Researcher: The target is methyltransferase-like protein 5 from Ignisphaera.

Target sequence: MVRNKKELEIALTDVPSFRTPIKKLEQYMCDSSIASELLWNAYIHGDIKGKTVADLGCGTGILSYGTLLLGAKNVLCIDIDPTALYIAKKFLDGVPSVSSNIHYICCDVRKLFLRSIDTIVMNPPFGVYSWGMDLEFLEKAFEISPSNIYSIHKYNPNSHKLITKLAYRKGYTVRIIHTGSMLIHATYEDHVKRIHRFKVSIYKFTK

Starting minibinder: MAEITKRRKGDSFIVTITFPTGIIFEVEVDFEDDDDDNDNPDLLEVIPIDDGSPSTLYIVRAKPN

Predicted complex (target, then binder):
């Protein structure tokens, strides 16, 4: 089993990427180094092991897989793209120790309601191609009202102020647990290879 | 095994999946035009993909035309 952050990071590299990423959904796989920072922090604070976790916009399942490796009791892997979920399911069905602890739901995150969720993890769209989508995911996460939310966002001071104000209005305390760089390689339906570097922050929201 | 129910709520449908673990997932699907297909709950797909594996995929959306 995973015994430290480095072993987690290495294990996360096994997760397959999107086969045909969709530009308007901002599909890319979360960097394993950023994912391991988020997941290890959540784990050491007791927010993963034995918990019910929802992964909002889970894509091919990198955050979901990591929570399962860290001993999550139940995981909901939720994404609007059924092709991404089939990729995640095929991969995780090949990992017998975790395959019975995850459920895949194809739906629009903005339209769902969940109850009995302890922790939300997410890497929502940054809002580059789908304006404001990152904030819609946050508002939904606050509406679900879990004890803890861990979310990756593109960093800049203006968005930080907005995120902090929103969290405060919803009764959450907020802090940045890590700031790093995410390198995204994507070839979308227009067949143009794109390589982007974003400054990202991992936010923790607690109530 | 998960239990799936559908109910009407005004101008929308609520699909509820209740897991044996006590987790409750709900999704609200709005219908905003006068198309008869939008008023028909059979146009909502809740498809449990049970392929004999331990995991299940649920698809919850309006059926494509």

Modeller: Every structure here, and every swap's effect on binding, comes from prediction rather than measurement.

Researcher: If I23K/F25E were the only difference from the starting binder, would binding remain the same?

Modeller: No, it is predicted to fall sharply. Binder Ile23 originally rests against target Thr52 and Asn74, and binder Phe25 against target Ile78, Ile105, Cys107, Leu112 and Leu114. The variant cannot be placed reliably, perhaps because charges suit this largely nonpolar surface poorly. The start remains the parent sequence, the best so far, on which the next step builds.

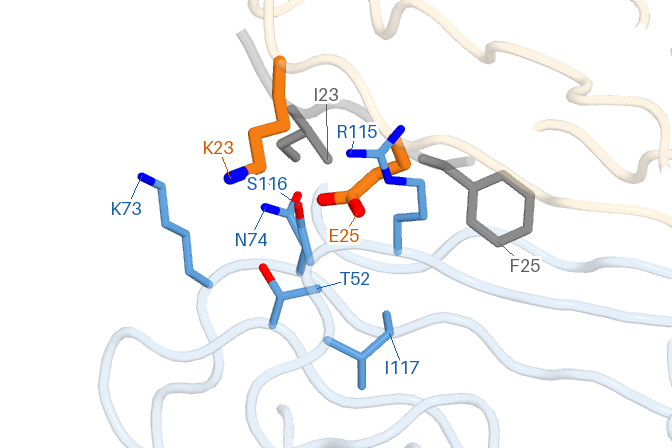
I23K/F25E near target Thr52, Asn74 and Arg115, with the old binder overlaid on the new pose, old side chains gray, new ones orange and target residues blue. Throughout, dashed lines are the polar contacts of just the one model drawn; the text follows the consensus of the predictions, so the two can differ.

Researcher: Is T21L/I49D worth pursuing?

Modeller: Not for binding, which is predicted to be about unchanged. Binder loop position 21 trades target Asn74 for Lys73, and position 49 loses a glancing contact with target Lys89. Binder Asp51 loses both a salt bridge to that lysine and a likely repulsion from target Asp93, which may offset each other. The parent sequence stays.

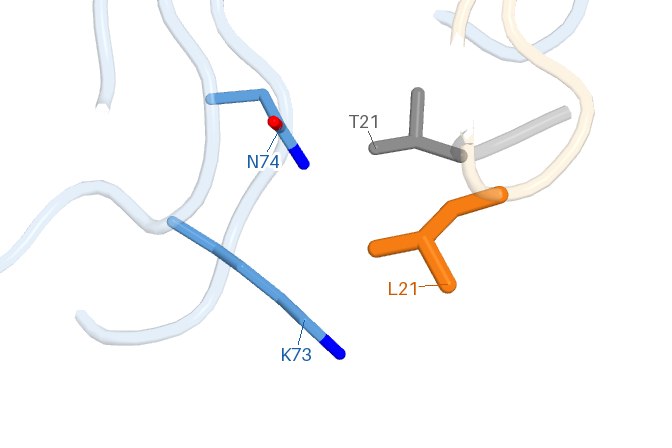
T21L beside target Lys73 and Asn74.

Researcher: Would you expect I23S/Y58R to destabilise the complex?

Modeller: Yes, severe destabilisation is predicted, so neither swap is kept. Binder Tyr58 normally makes backbone hydrogen bonds with target Tyr104 and Cys106, but the variant has no dependable docked arrangement. Serine may give up Ile23's packing, or arginine may disturb the strand pairing.

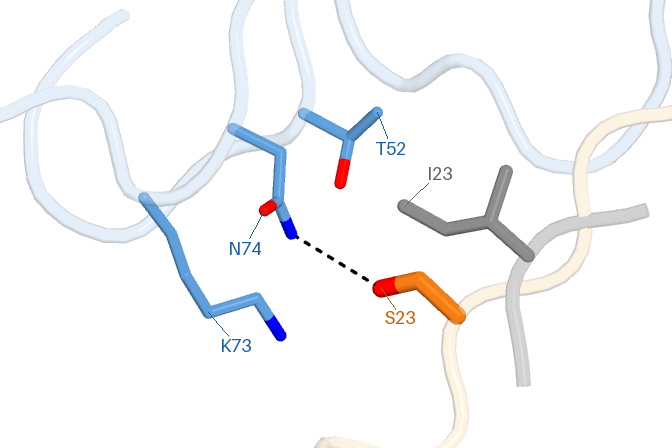
I23S near target Thr52, Lys73 and Asn74, with the old binder overlaid on the new pose.

Researcher: Tell me whether F25A affects binding.

Modeller: It seems to: predicted binding improves greatly, making this the parent sequence. On the binder's third strand, alanine only grazes target Ile105, Leu112, Phe113 and Leu114. Binder Ile23 gains target Leu76, binder Ser55 gains target Ile102, and binder Val27 shifts from target Lys111 and Leu112 to Cys107. Despite its extensive contacts, phenylalanine may have been too bulky to let the strand settle.

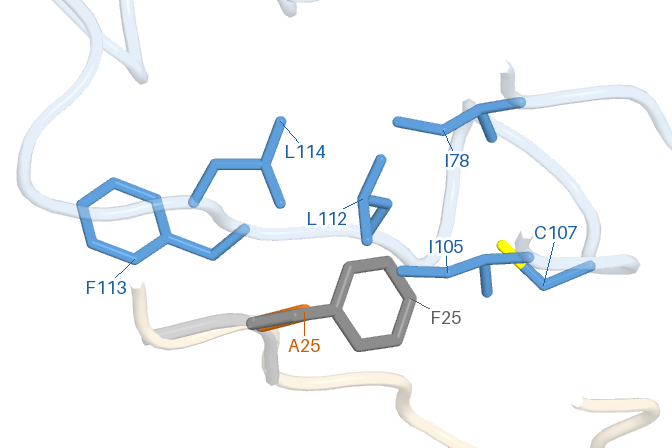
F25A among target Ile78, Ile105, Cys107, Leu112 and Leu114.

Researcher: With only I23R/Y58F added, would binding remain the same?

Modeller: No, modelled binding drops steeply, and both swaps are discarded. Binder Arg23 still meets target Thr52, Asn74 and Leu76, and binder Phe58 keeps the backbone bonds, though binder Thr21 loses target Asn74. The contacts explain little; a charge beside that leucine may be costly.

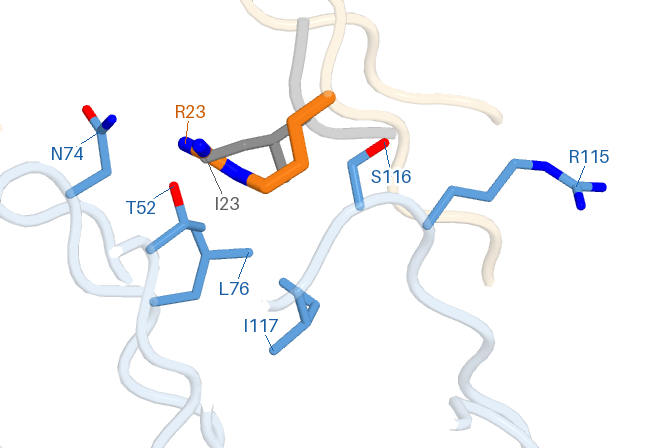
I23R beside target Thr52, Asn74 and Leu76.

Researcher: Is D30W/V60W worth pursuing?

Modeller: No, it is predicted to bind worse. Binder Trp30 lies against target Lys111 but cannot form aspartate's salt bridge. On the binder's fifth strand, Trp60 covers target Ile105, Cys106 and Cys107, replacing a backbone hydrogen bond to Cys106. The added bulk apparently fails to repay those polar losses.

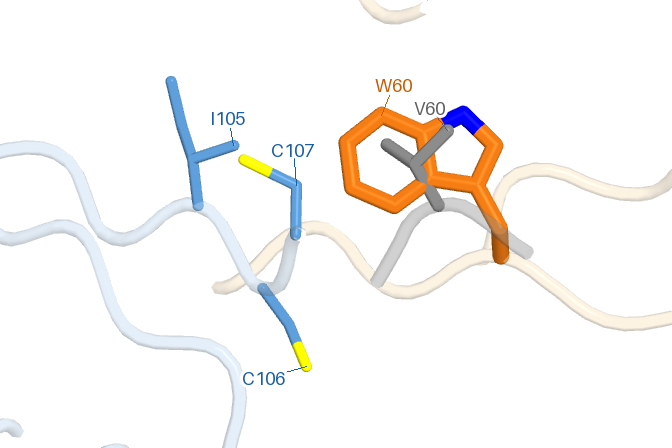
V60W against target Ile105, Cys106 and Cys107.

Researcher: Would you expect T21I/A25Q to destabilise the complex?

Modeller: Yes, the predicted loss is large, so the parent sequence stands. Binder Thr21 had touched target Asn74, and binder Ala25 faced the hydrophobic patch; now no placement is trustworthy. Glutamine may be too large and polar there, although this step cannot separate the swaps.

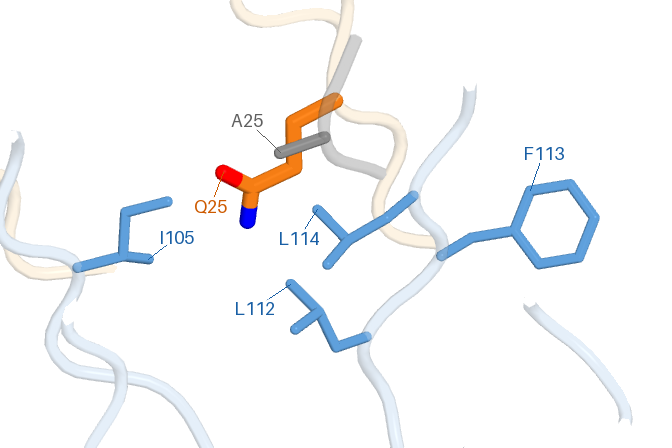
A25Q near target Ile105, Leu112, Phe113 and Leu114.

Researcher: Tell me whether L44V/D50N affects binding.

Modeller: It seems to: computed binding improves, and both swaps join the parent sequence. Neither position had a lasting target contact. Binder Val44 still has none, but Asn50 makes a hydrogen bond involving backbone with target Lys89. Binder Asp51 leaves target Lys89 and Asp93 to hydrogen-bond with Tyr86. Less negative charge may help this loop settle, though neither swap is tested alone.

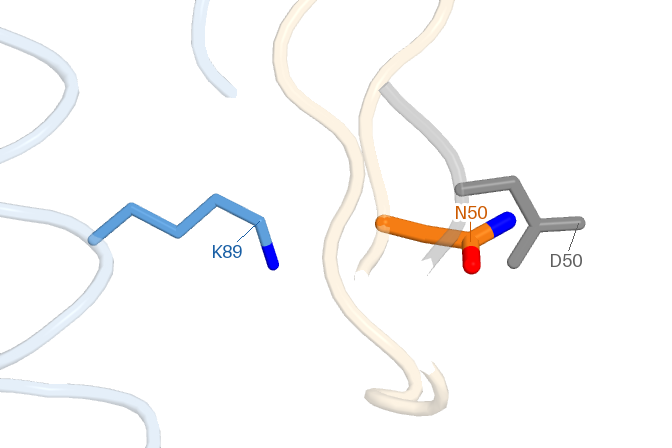
D50N beside target Lys89.

Researcher: If L57M were the only difference, would binding remain the same?

Modeller: Yes, roughly, in the prediction, so leucine stays. Binder Leu57 nestles against target Leu85, Tyr86 and Tyr104. Methionine, also hydrophobic, keeps these and reaches target Pro82 and Lys89, while binder Gly22 loses its hydrogen bond to target Ser116.

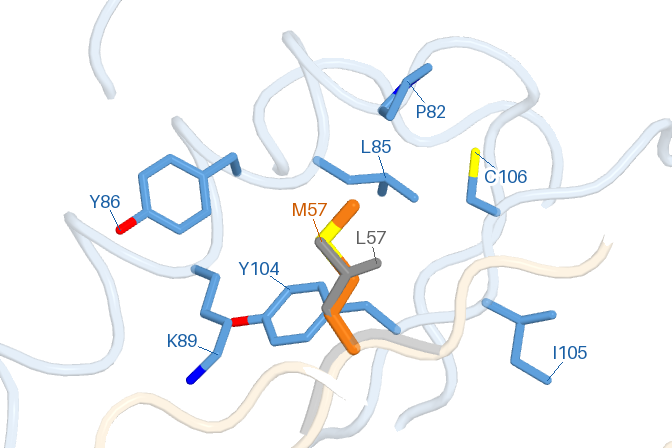
L57M among target Pro82, Leu85, Tyr86, Lys89 and Tyr104.

Researcher: Is G22H/T56R worth pursuing?

Modeller: No, weaker binding is expected. Binder His22 merely brushes target Ser116, losing glycine's backbone bond. Binder Arg56 keeps its backbone bonds and adds packing against target His103. Binder Asn50 loses target Lys89, and binder Asp51 returns to that lysine and the like-charged target Asp93, which may contribute.

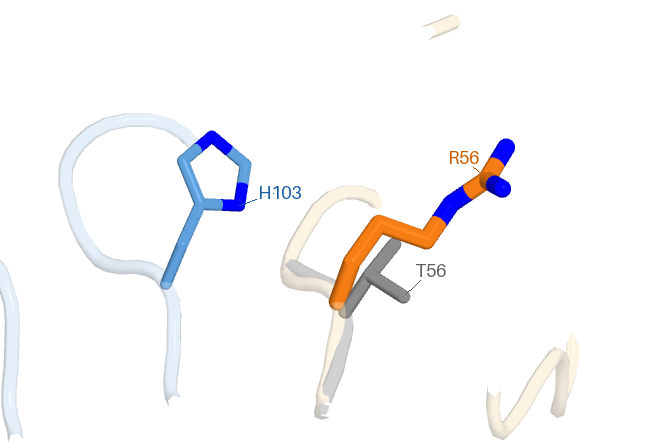
T56R beside target His103.

Researcher: Would you expect D51E to destabilise the complex?

Modeller: No, predicted stability stays about level. The longer binder glutamate keeps the charge and the hydrogen bond to target Tyr86, and leans on that residue without evident benefit. Aspartate is retained.

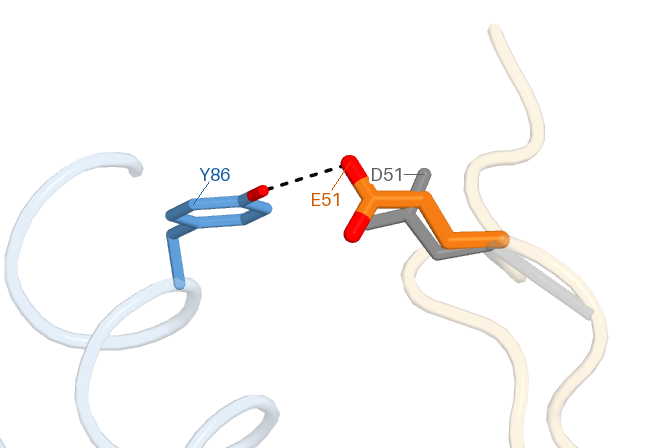
D51E beside target Tyr86.

Researcher: Tell me whether I23V/Y58F affects binding.

Modeller: It doesn't appear to in the prediction, so neither is carried forward. Binder Val23 only skims target Thr52, Leu76 and Arg115 through Ile117, while binder Phe58 preserves the strand pairing. Since Y58F is tolerated here, arginine probably caused the I23R/Y58F loss.

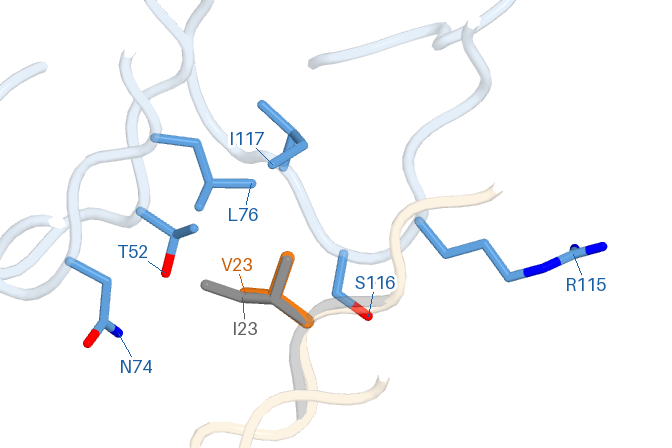
I23V near target Thr52, Leu76 and Ile117.

Researcher: With only G22T/V27D added, would binding remain the same?

Modeller: No, a large decrease is predicted, and both are dropped. Binder Thr22 loses the backbone bond to target Ser116. Binder Asp27 still touches target Cys107, but puts a charge where valine offered a nonpolar surface, plausibly at a cost in shedding water. Either swap could be responsible.

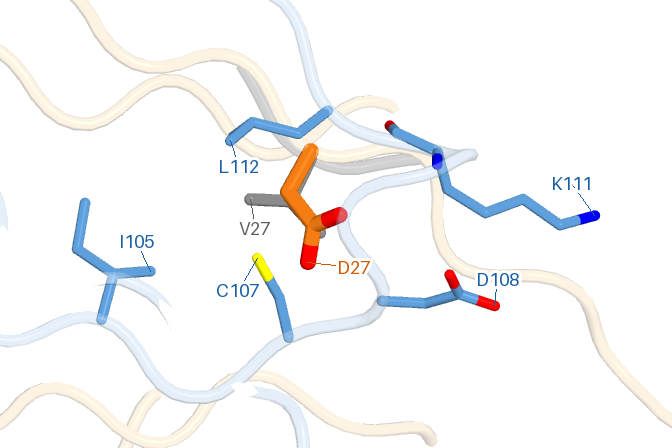
V27D near target Cys107, Asp108 and Leu112.

Researcher: Is L57E worth pursuing?

Modeller: No, it is predicted to bind far worse. Binder Glu57 keeps target Tyr104 but loses Leu85 and Tyr86, and binder Asn50 and Thr56 lose hydrogen bonds. With methionine tolerated, this suggests position 57 needs a hydrophobic side chain.

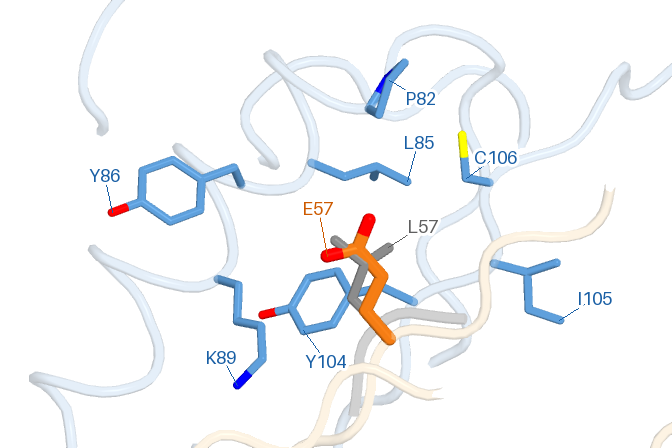
L57E near target Leu85, Tyr86 and Tyr104.

Researcher: Would you expect F31V/D36P to destabilise the complex?

Modeller: No, the modelled complex is stabilised, and this becomes the parent sequence. Neither binder loop position consistently touches the target before or after, so contacts don't explain it. Proline might stiffen the loop, but the credit belongs to the pair.

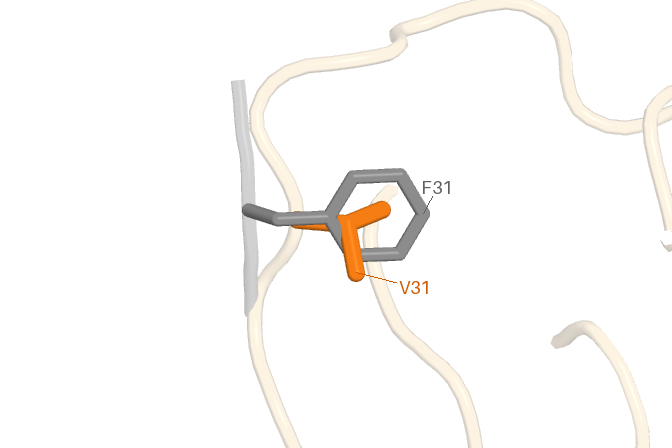
F31V, with no target residue close enough to draw.

Researcher: Tell me whether I24Y/S53H affects binding.

Modeller: Predicted binding hardly moves, so the parent sequence holds. Binder Tyr24 keeps isoleucine's backbone bond and packing with target Arg115. Binder His53 still touches target Asp93 but loses serine's hydrogen bonds to it and Lys89, suggesting these are dispensable here.

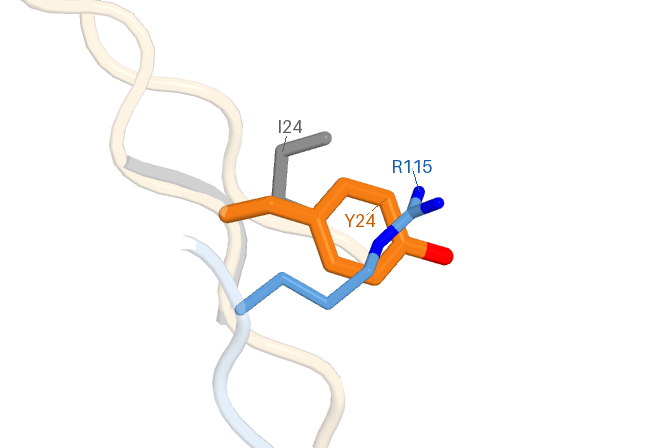
I24Y beside target Arg115.

Researcher: Which design ranks best overall?

Modeller: The one carrying F25A/F31V/D36P/L44V/D50N, with a confidently modelled interface and far better predicted binding than the start: MAEITKRRKGDSFIVTITFPTGIIAEVEVDVEDDDPDNDNPDLVEVIPINDGSPSTLYIVRAKPN

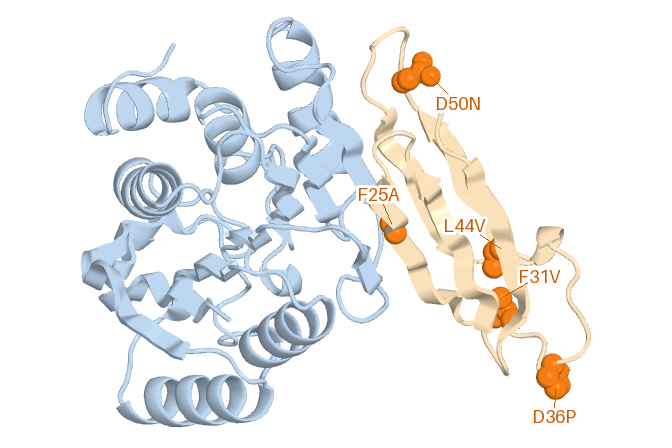
The final complex, with the target pale blue, the binder pale orange and side chains differing from the start as orange spheres.

Researcher: What does this target want from a binder?

Modeller: The predictions favor backbone pairing along two strands: binder positions 24, 26 and 28 with target Arg115, Phe113 and Lys111, and binder positions 56, 58 and 60 with target Tyr104 and Cys106.

Among binder side chains, they favor small alanine at 25, leucine or methionine at 57, and isoleucine or valine at 23. Paired swaps give more tentative support to binder Gly22, Val27, Val60, Asp30 facing target Lys111, and Asn50 near target Lys89. Binder Val31, Pro36 and Val44 accompany gains without steady contact.

They disfavor bulk at 25 and negative charge at 57, and probably polar or charged side chains at 23, 25 and 27. Extra contacts alone do not reliably improve predicted binding.